# Recognition of a DUF6547 family protein by an antibody Fv

The target is a DUF6547 family protein from Paenibacillus harenae: MDKTANEKYKTMIDDLVTLRYASHHRWILEQCWPESSEFENINEVLNGFTLEQKQTIALIAQNARDSGIHDVLLYLSNKIIAGSLEISMDGIQLLPELFEDGMHSDWEYRHEGE

The starting Fv, numbered sequentially along each chain, is: VH: EVQLQQSGPVLVKPGASVKISCKASGYKFTNYYMHWVRQSNGKSLEWIGRIYPNNGDTSYKHNFKDKASLTVDKSSSTAYMELHSLTSEDSAVYYCARINFDYWGQGTTLTVSS VL: QAVVTQESALTTSPGETVTLTCRSSTGAVAGHGFVNWVQEKPDHLFTGLIAGFSYRLPGVPARFSGSLIGDKAALTITGAQTEDEAIYFCALDYIEDVVFGGGTKLTVL

Here is the predicted structure of the unmutated complex.
Amino acid sequence: MDKTANEKYKTMIDDLVTLRYASHHRWILEQCWPESSEFENINEVLNGFTLEQKQTIALIAQNARDSGIHDVLLYLSNKIIAGSLEISMDGIQLLPELFEDGMHSDWEYRHEGE
Amino acid sequence: EVQLQQSGPVLVKPGASVKISCKASGYKFTNYYMHWVRQSNGKSLEWIGRIYPNNGDTSYKHNFKDKASLTVDKSSSTAYMELHSLTSEDSAVYYCARINFDYWGQGTTLTVSS
Amino acid sequence: QAVVTQESALTTSPGETVTLTCRSSTGAVAGHGFVNWVQEKPDHLFTGLIAGFSYRLPGVPARFSGSLIGDKAALTITGAQTEDEAIYFCALDYIEDVVFGGGTKLTVL
Repeated sequence: MDKTANEKYKTMIDDLVTLRYASHHRWILEQCWPESSEFENINEVLNGFTLEQKQTIALIAQNARDSGIHDVLLYLSNKIIAGSLEISMDGIQLLPELFEDGMHSDWEYRHEGE
Repeated sequence: EVQLQQSGPVLVKPGASVKISCKASGYKFTNYYMHWVRQSNGKSLEWIGRIYPNNGDTSYKHNFKDKASLTVDKSSSTAYMELHSLTSEDSAVYYCARINFDYWGQGTTLTVSS
Repeated sequence: QAVVTQESALTTSPGETVTLTCRSSTGAVAGHGFVNWVQEKPDHLFTGLIAGFSYRLPGVPARFSGSLIGDKAALTITGAQTEDEAIYFCALDYIEDVVFGGGTKLTVL
């Protein structure tokens, strides 16, 4: 029982590590950002940057994405630990004792060194 | 309003070449990649290639490298695809599609018949 | 030579949630590429829905969302409507290559 729940938890964390992958790097380097009502002419602006500038922007975008994932996982961890939120995977409840250092930290450790 | 208007249906004999046009309006033509895709039997989609109108850079799917030639005319905001050495297997509906496939032309039916 | 696989057909009912998936024969879709989602309605009317796994394009109803689930890309329709009956393609966009899935025919009864 705990073995199955632990396997489900680890799978969830591994799936959440894959959320780090984004198209932003390619969109920035190739000036192919999708149409946006918030930013007109983004592709024209990107086309005016050097490769080094685009690479820096892509790194900033990746760091912002990682921070967003971290903050959501921290929020969910705290709510689950407090008993205010319950999550289940395939009908198996994922209880707080499955967390090593919280979902945000477990996620961070899983992708560190990459 | 973004619109992609393609040239009309084409009937040609085997061995011929044909040039299909895609006139863009409602956006800055040079800021957005243009893709070409064909659909056979009303279901399968095959990517042919793309062109960046800003500088004319092209990429082709390997099996279309000798079949298709992509060009643009910036002054008329028109993309072109020339198809060479046509056979009956090239009979399909051909589409232009912008950047991340957000907007598509209405399609151009190509019939290669003896 | 990557093969991109989608469910050939799915059936749902108005108001239900349905998820379409997109898998690559070469492994996780998130590796070196990204996935776009396209809708084909009758009379060959193609419209983009999702760019880059999860970016909902302007004008696309909020019930459409794109995501990654493990090694697959997913398109979820939350509260399906009868007008969502269509064929849905995923396009796996690699550097200098794009591979379309075979399309999923969604029926809404």

All structures and binding effects here are computed estimates that only experiment could confirm.

## The light-chain loops and their heavy-chain neighbours

Step 1 makes light-chain Phe34→Tyr and Gly52→Val, and the binder is expected to bind far less tightly than the starting design, which stays the baseline. Phe34 rests against target Ser23, Arg26 and Trp27, while Gly52 grazes Ser23 and Trp27. The variant has no reliable pose, so its contacts are unknown, but an added hydroxyl and a branched side chain may crowd this shared patch.

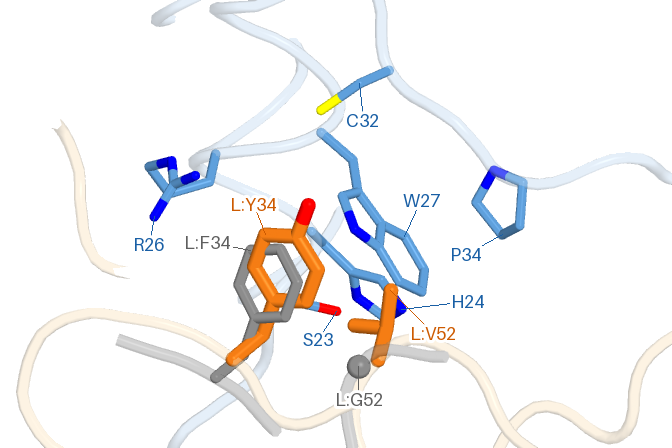
Light-chain Phe34→Tyr and Gly52→Val are laid onto the earlier pose near target Ser23, Arg26 and Trp27, with old side chains gray, new ones orange and target residues blue. Throughout, dashed lines are the polar contacts of just the one model drawn; the text goes by what most predictions agree on, which may be fewer bonds.

Step 2 assesses heavy-chain Tyr33→Trp with light-chain Ser54→Phe, and predicted binding is stronger than the baseline's. Trp33 keeps the tyrosine's hydrogen bond to the backbone of target Glu30 and its packing on target Cys32, though not its packing on Glu30. Ser54 has no steady partner, whereas Phe54 reaches target Leu19. Covering that hydrophobic side chain is a plausible gain, although neither edit is tested alone. Both are carried forward.

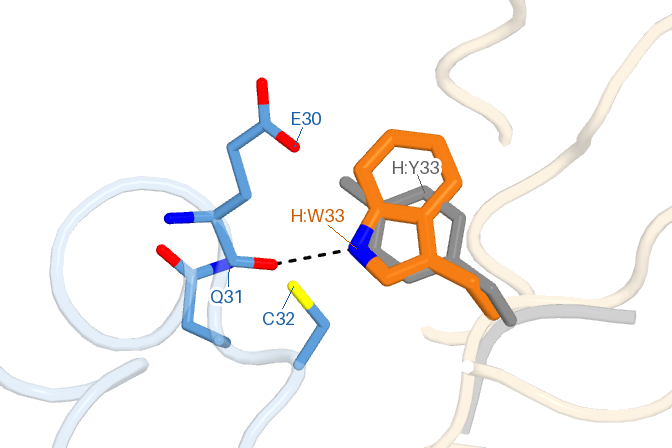
Heavy-chain Tyr33→Trp is shown with target Glu30, Gln31 and Cys32.

In step 3, modelled binding after heavy-chain Asn54→Tyr and light-chain Phe54→Pro is worse than the baseline's. The tyrosine packs against target Asn47, to which the asparagine was hydrogen-bonded. The proline loses touch with target Leu19 and may also constrain its loop. New contacts from heavy-chain Tyr52 to target Gln31 and Asn47 apparently do not compensate, and the pair is dropped.

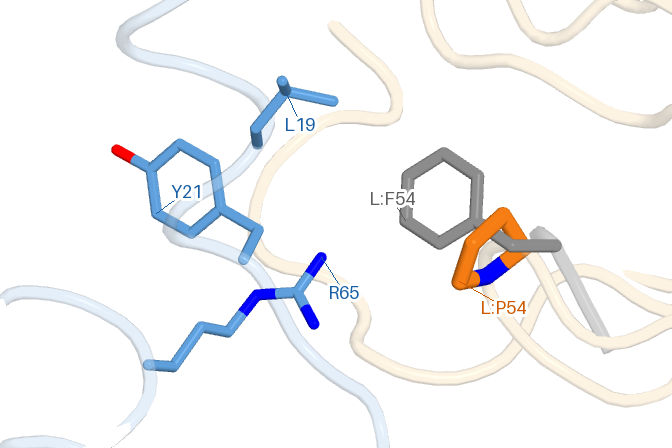
Light-chain Phe54→Pro is shown with target Leu19, Tyr21 and Arg65.

## The heavy-chain loops and the target's central loop

Step 4 changes the binder by heavy-chain Asn100→His and light-chain Ile95→Lys, and the predicted result is enhanced binding. Asn100 offers a hydrogen bond to the backbone of target Cys32. His100 keeps it, adds one to target Trp27 and packs against Trp27 and Pro34. An imidazole ring suits a site with both polar groups and flat nonpolar surfaces. Position 95 only brushes target Arg26 before and after, so the histidine is the likelier contributor. Both edits join the baseline.

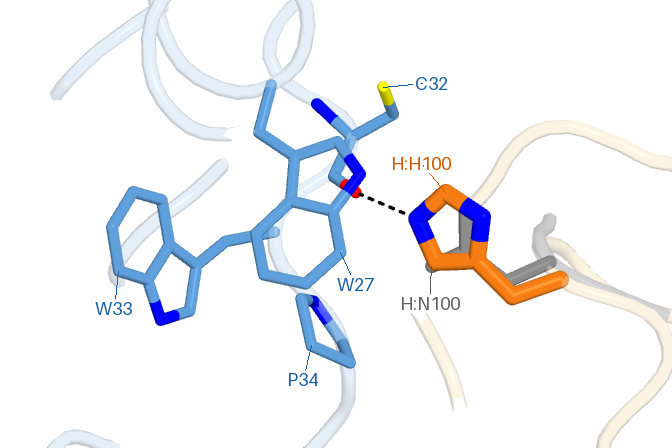
Heavy-chain Asn100→His is shown with target Trp27, Cys32, Trp33 and Pro34.

With heavy-chain Asn31→Ser and light-chain Phe53→Leu in step 5, the binder is expected to bind less tightly. Position 31 keeps its hydrogen bond to target Asn43, which uses the binder's backbone. Leu53 gives up the phenylalanine's faint contact with target Tyr21, and light-chain Ala51 stops packing on target Trp27. These small shifts do not clearly explain the result, and the baseline stands.

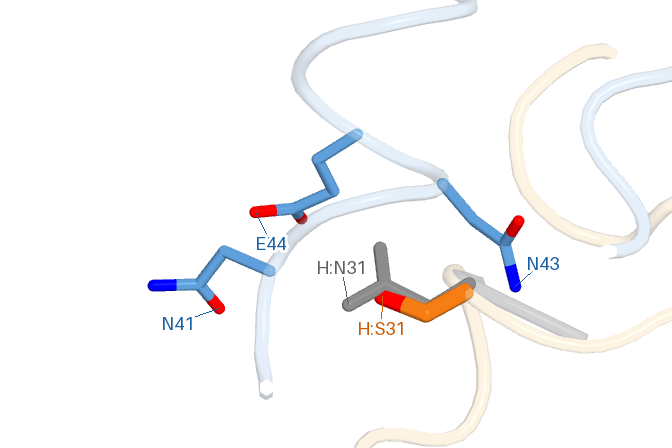
Heavy-chain Asn31→Ser is shown with target Asn41, Asn43 and Glu44.

Step 6 examines heavy-chain Tyr32→His and Tyr52→Ala, whose computed binding is weaker than the baseline's. Tyr32 packs against target Glu35, but the smaller histidine only skims Glu35 and Asn43. Ala52 loses the tyrosine's light contacts with target Gln31, Asn43 and Asn47, and heavy-chain His100 loses its hydrogen bond to target Trp27. Shrinking both side chains may loosen the neighbouring fit, and neither edit is kept.

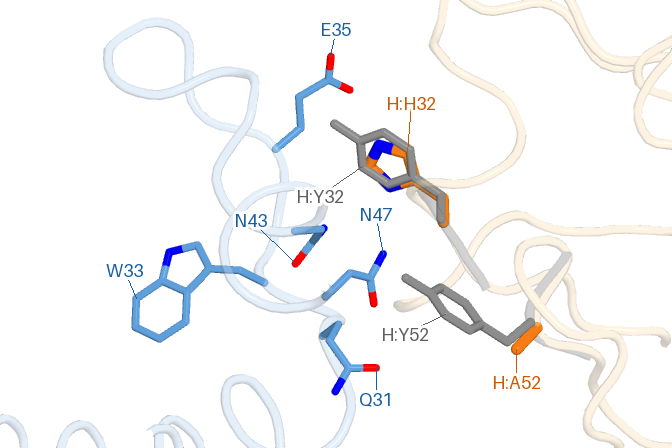
Heavy-chain Tyr32→His and Tyr52→Ala are shown with target Gln31, Glu35, Asn43 and Asn47.

Predicted binding after heavy-chain Tyr32→Phe and His100→Pro, in step 7, is far worse than the baseline's. Phe32 packs on target Glu35 as the tyrosine does. Pro100 retains only the packing on target Pro34, losing the histidine's contacts with Trp27 and Cys32. Proline has no hydrogen-bond donor, which makes it the more probable cause. Light-chain Phe34 also stops packing on target Trp27, and the variant is set aside.

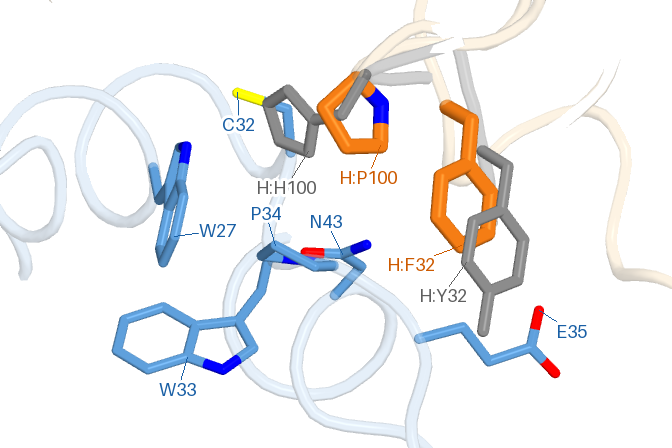
Heavy-chain His100→Pro and Tyr32→Phe are shown with target Trp27, Cys32, Pro34 and Glu35.

## The charged contacts and the Trp27 patch

Step 8 introduces heavy-chain Asp102→Val and light-chain Glu96→Arg, and a large impairment of binding is predicted. Val102 removes a negative charge near target Glu35, which would seem helpful. Glu96 has no steady contact, while Arg96 just reaches target Arg26 and Glu30. The contacts leave so large a loss unexplained. Repulsion from Arg26 is possible, as is loss of the support that an aspartate at the base of CDR-H3 often gives that loop. The baseline is unchanged.

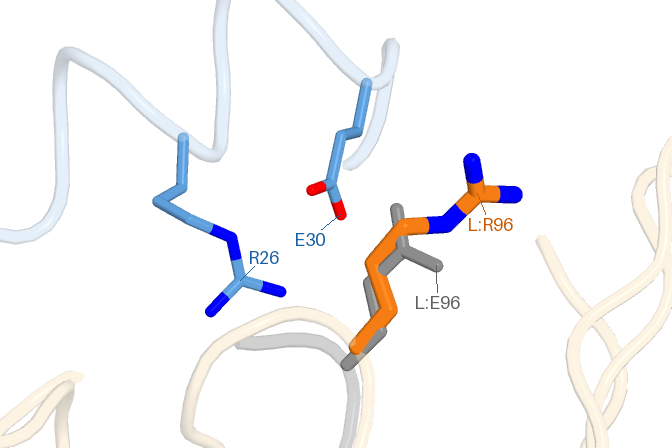
Light-chain Glu96→Arg is shown with target Arg26 and Glu30.

With heavy-chain Trp33→Gly and Arg98→Glu, the binder of step 9 is expected to bind much less tightly. Glycine gives up the tryptophan's contacts with target Glu30 and Cys32. Glu98 cannot replace the arginine's salt bridge to target Glu35, and it brings negative charge toward an acidic surface. The salt bridge from heavy-chain Arg50 to target Glu30 disappears too. Either edit could be costly, and both are discarded.

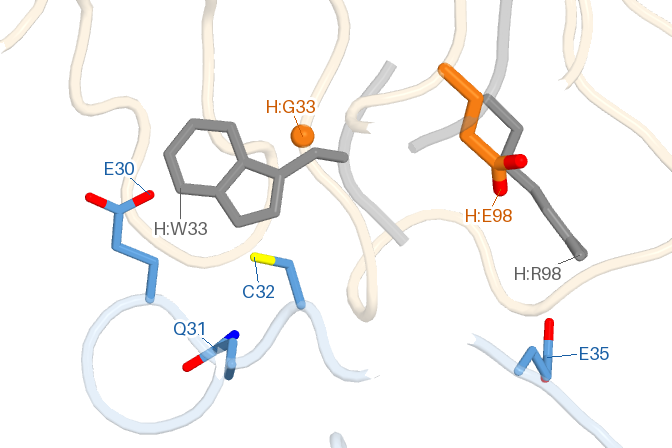
Heavy-chain Trp33→Gly and Arg98→Glu are shown with target Glu30, Cys32 and Glu35.

Step 10 pairs heavy-chain Tyr32→Phe with light-chain Gly52→Met, and predicted binding is far weaker than the baseline's. No dependable pose emerges to show what becomes of Tyr32's packing on target Glu35, or of Gly52's close approach to target Ser23 and Trp27. Phe32 is compatible with a pose in step 7, so suspicion falls on the methionine, which may not fit where glycine does. Neither edit is retained.

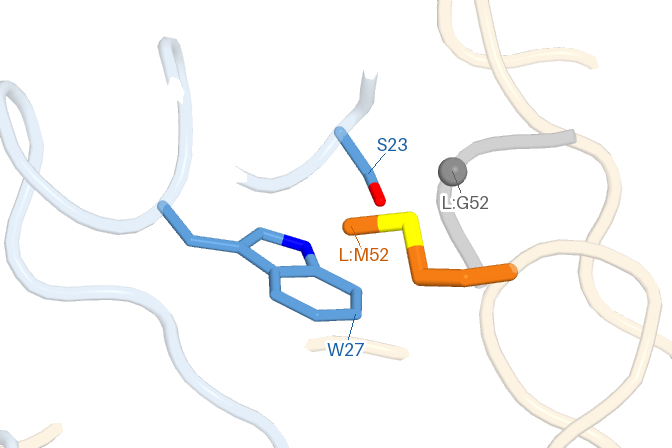
Light-chain Gly52→Met is shown with target Ser23 and Trp27.

In step 11, computed binding after heavy-chain Lys28→Arg and Arg50→Lys is about level with the baseline's. Arg28 preserves the salt bridge to target Glu44. Lys50 loses the bridge to target Glu30 while remaining near the like-charged Arg26. New packing elsewhere, including light-chain Leu68 on target Thr18, may offset that loss. The Glu30 bridge thus seems dispensable in this setting, but the baseline stays as it is.

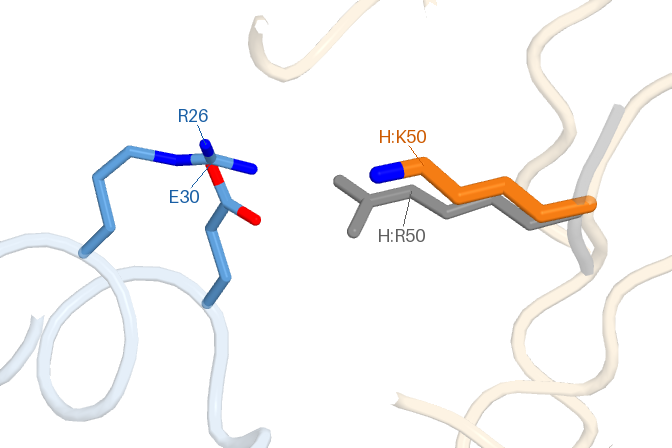
Heavy-chain Arg50→Lys is shown with target Arg26 and Glu30.

## The light-chain rim and CDR-H3

Step 12 alters the light chain by Leu57→Ile and Lys95→Leu, and impaired binding is predicted. Ile57 loses the leucine's marginal contact with target Pro34. Leu95 brushes target Arg26, as the lysine does, and also Glu30. Such faint contacts offer no clear explanation, and the edits are not adopted.

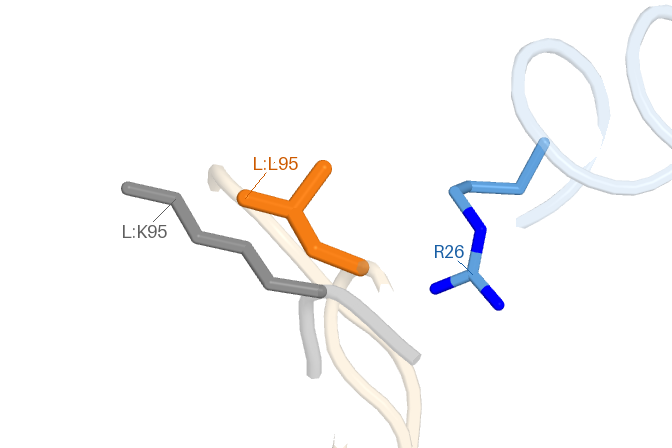
Light-chain Lys95→Leu is shown with target Arg26.

With light-chain Gly52→Ser and Pro58→Arg in step 13, the binder is expected to bind far less tightly. Pro58 packs against target Glu35, where an arginine might in principle form a salt bridge, but the variant has no trustworthy pose and is dropped. Valine, methionine and serine at position 52 all coincide with this result. Each comes with another edit, yet together they suggest that the space beside target Ser23 and Trp27, or the loop's shape, calls for glycine.

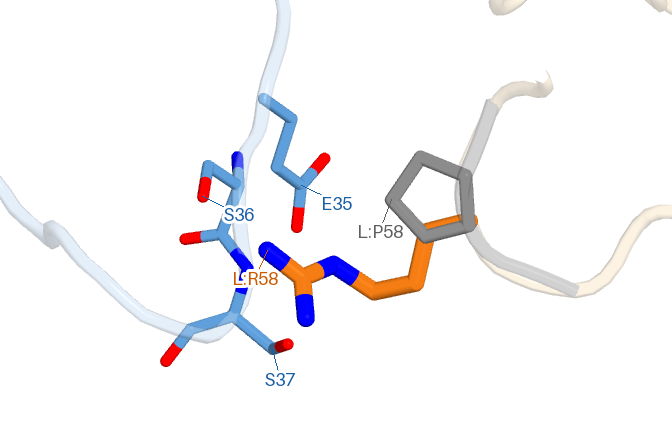
Light-chain Pro58→Arg is laid onto the earlier pose near target Glu35, Ser36 and Ser37.

Step 14 assesses light-chain Phe34→Ile and Phe54→Glu, and modelled binding is weaker than the baseline's. Ile34 still packs on target Ser23 and Arg26 but no longer on Trp27. Glu54 exchanges packing on target Leu19 for a salt bridge to target Arg65. An exposed ion pair competes with water and may not repay the loss of two aromatic side chains. Both phenylalanines stay.

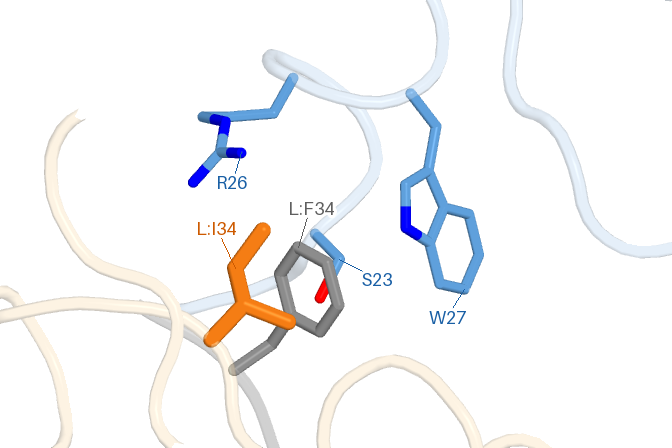
Light-chain Phe34→Ile is shown with target Ser23, Arg26 and Trp27.

Predicted binding after heavy-chain Trp33→Tyr and His100→Asp, in step 15, is far worse than the baseline's. The restored tyrosine packs on target Glu30 and Cys32 but lacks the hydrogen bond to the Glu30 backbone. Asp100 makes only glancing contact with target Trp27, Cys32 and Pro34, without the histidine's hydrogen bonds. A carboxylate probably suits this largely nonpolar site poorly, though the reversion may share the cost. The baseline holds.

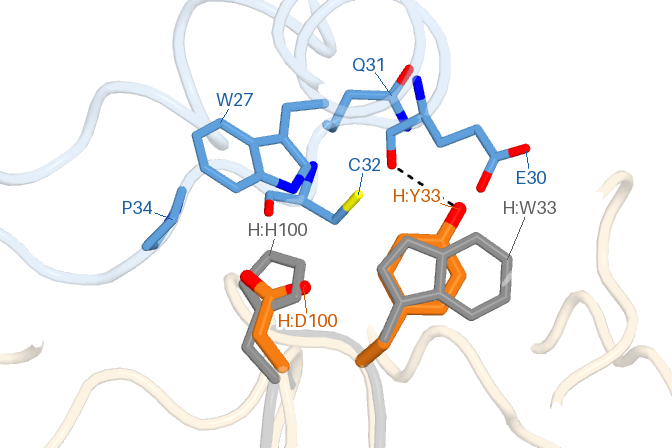
Heavy-chain His100→Asp and Trp33→Tyr are shown with target Trp27, Glu30, Cys32 and Pro34.

Step 16 changes the binder by heavy-chain Ile99→Thr and light-chain Lys95→Val, and enhanced binding is predicted. Thr99 touches target Cys32 more lightly than the isoleucine, and Val95 remains at the fringe of target Arg26. Neither contact explains the gain. Elsewhere, heavy-chain Lys28 gains packing on target Glu44, and heavy-chain Asn31 on target Asn43 and Glu44, so the binder may settle slightly differently. Removing a positive charge near Arg26 could help, but leucine does the same in step 12 with no net benefit. Both edits are kept.

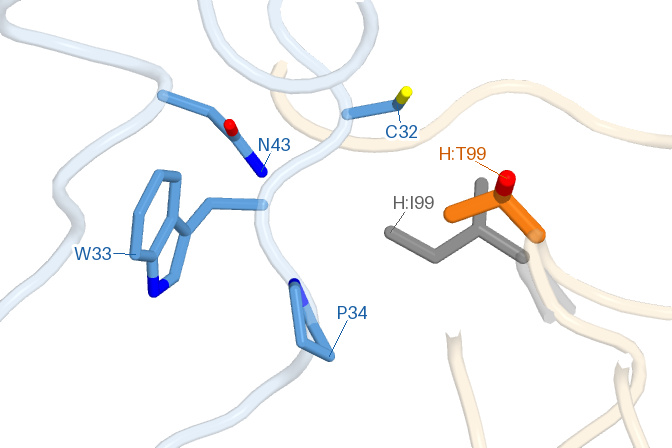
Heavy-chain Ile99→Thr is shown with target Cys32, Trp33, Pro34 and Asn43.

## The interface as a whole

The best design is that of step 16, carrying heavy-chain Trp33, Thr99 and His100 with light-chain Phe54 and Val95. Its predicted binding is far better than the starting design's, and its modelled interface is moderately confident.

Its sequence is: VH: EVQLQQSGPVLVKPGASVKISCKASGYKFTNYWMHWVRQSNGKSLEWIGRIYPNNGDTSYKHNFKDKASLTVDKSSSTAYMELHSLTSEDSAVYYCARTHFDYWGQGTTLTVSS VL: QAVVTQESALTTSPGETVTLTCRSSTGAVAGHGFVNWVQEKPDHLFTGLIAGFFYRLPGVPARFSGSLIGDKAALTITGAQTEDEAIYFCALDYVEDVVFGGGTKLTVL

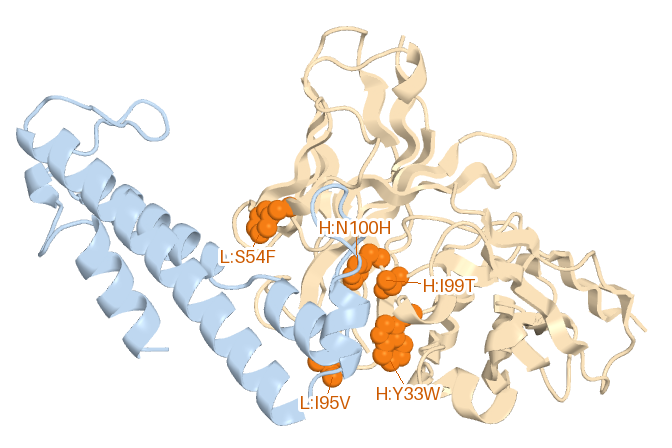
The whole final complex is shown with the target pale blue, the binder pale orange and side chains that differ from the start as orange spheres.

Because the edits come in pairs, preferences at single positions are inferences. At the centre, the predictions favor rings around target Trp27, Cys32 and Pro34. Heavy-chain His100 and Trp33 combine packing with hydrogen bonds to the target backbone, while light-chain Phe34 covers Trp27 and Tyr55 meets Pro34. Farther out, they favor light-chain Phe54 against target Leu19 and tyrosines at heavy-chain positions 32 and 52.

The favored charges are heavy-chain Arg98 opposite target Glu35, lysine or arginine at heavy-chain position 28 opposite target Glu44, and light-chain Asp93, never varied, opposite target Arg26. Heavy-chain Asp102 and light-chain Glu96 seem best left alone, despite having no evident favorable contact.

The predictions argue against replacing light-chain Gly52, putting proline or aspartate at heavy-chain position 100, reversing the charge of heavy-chain Arg98, or trading aromatic packing for an exposed salt bridge.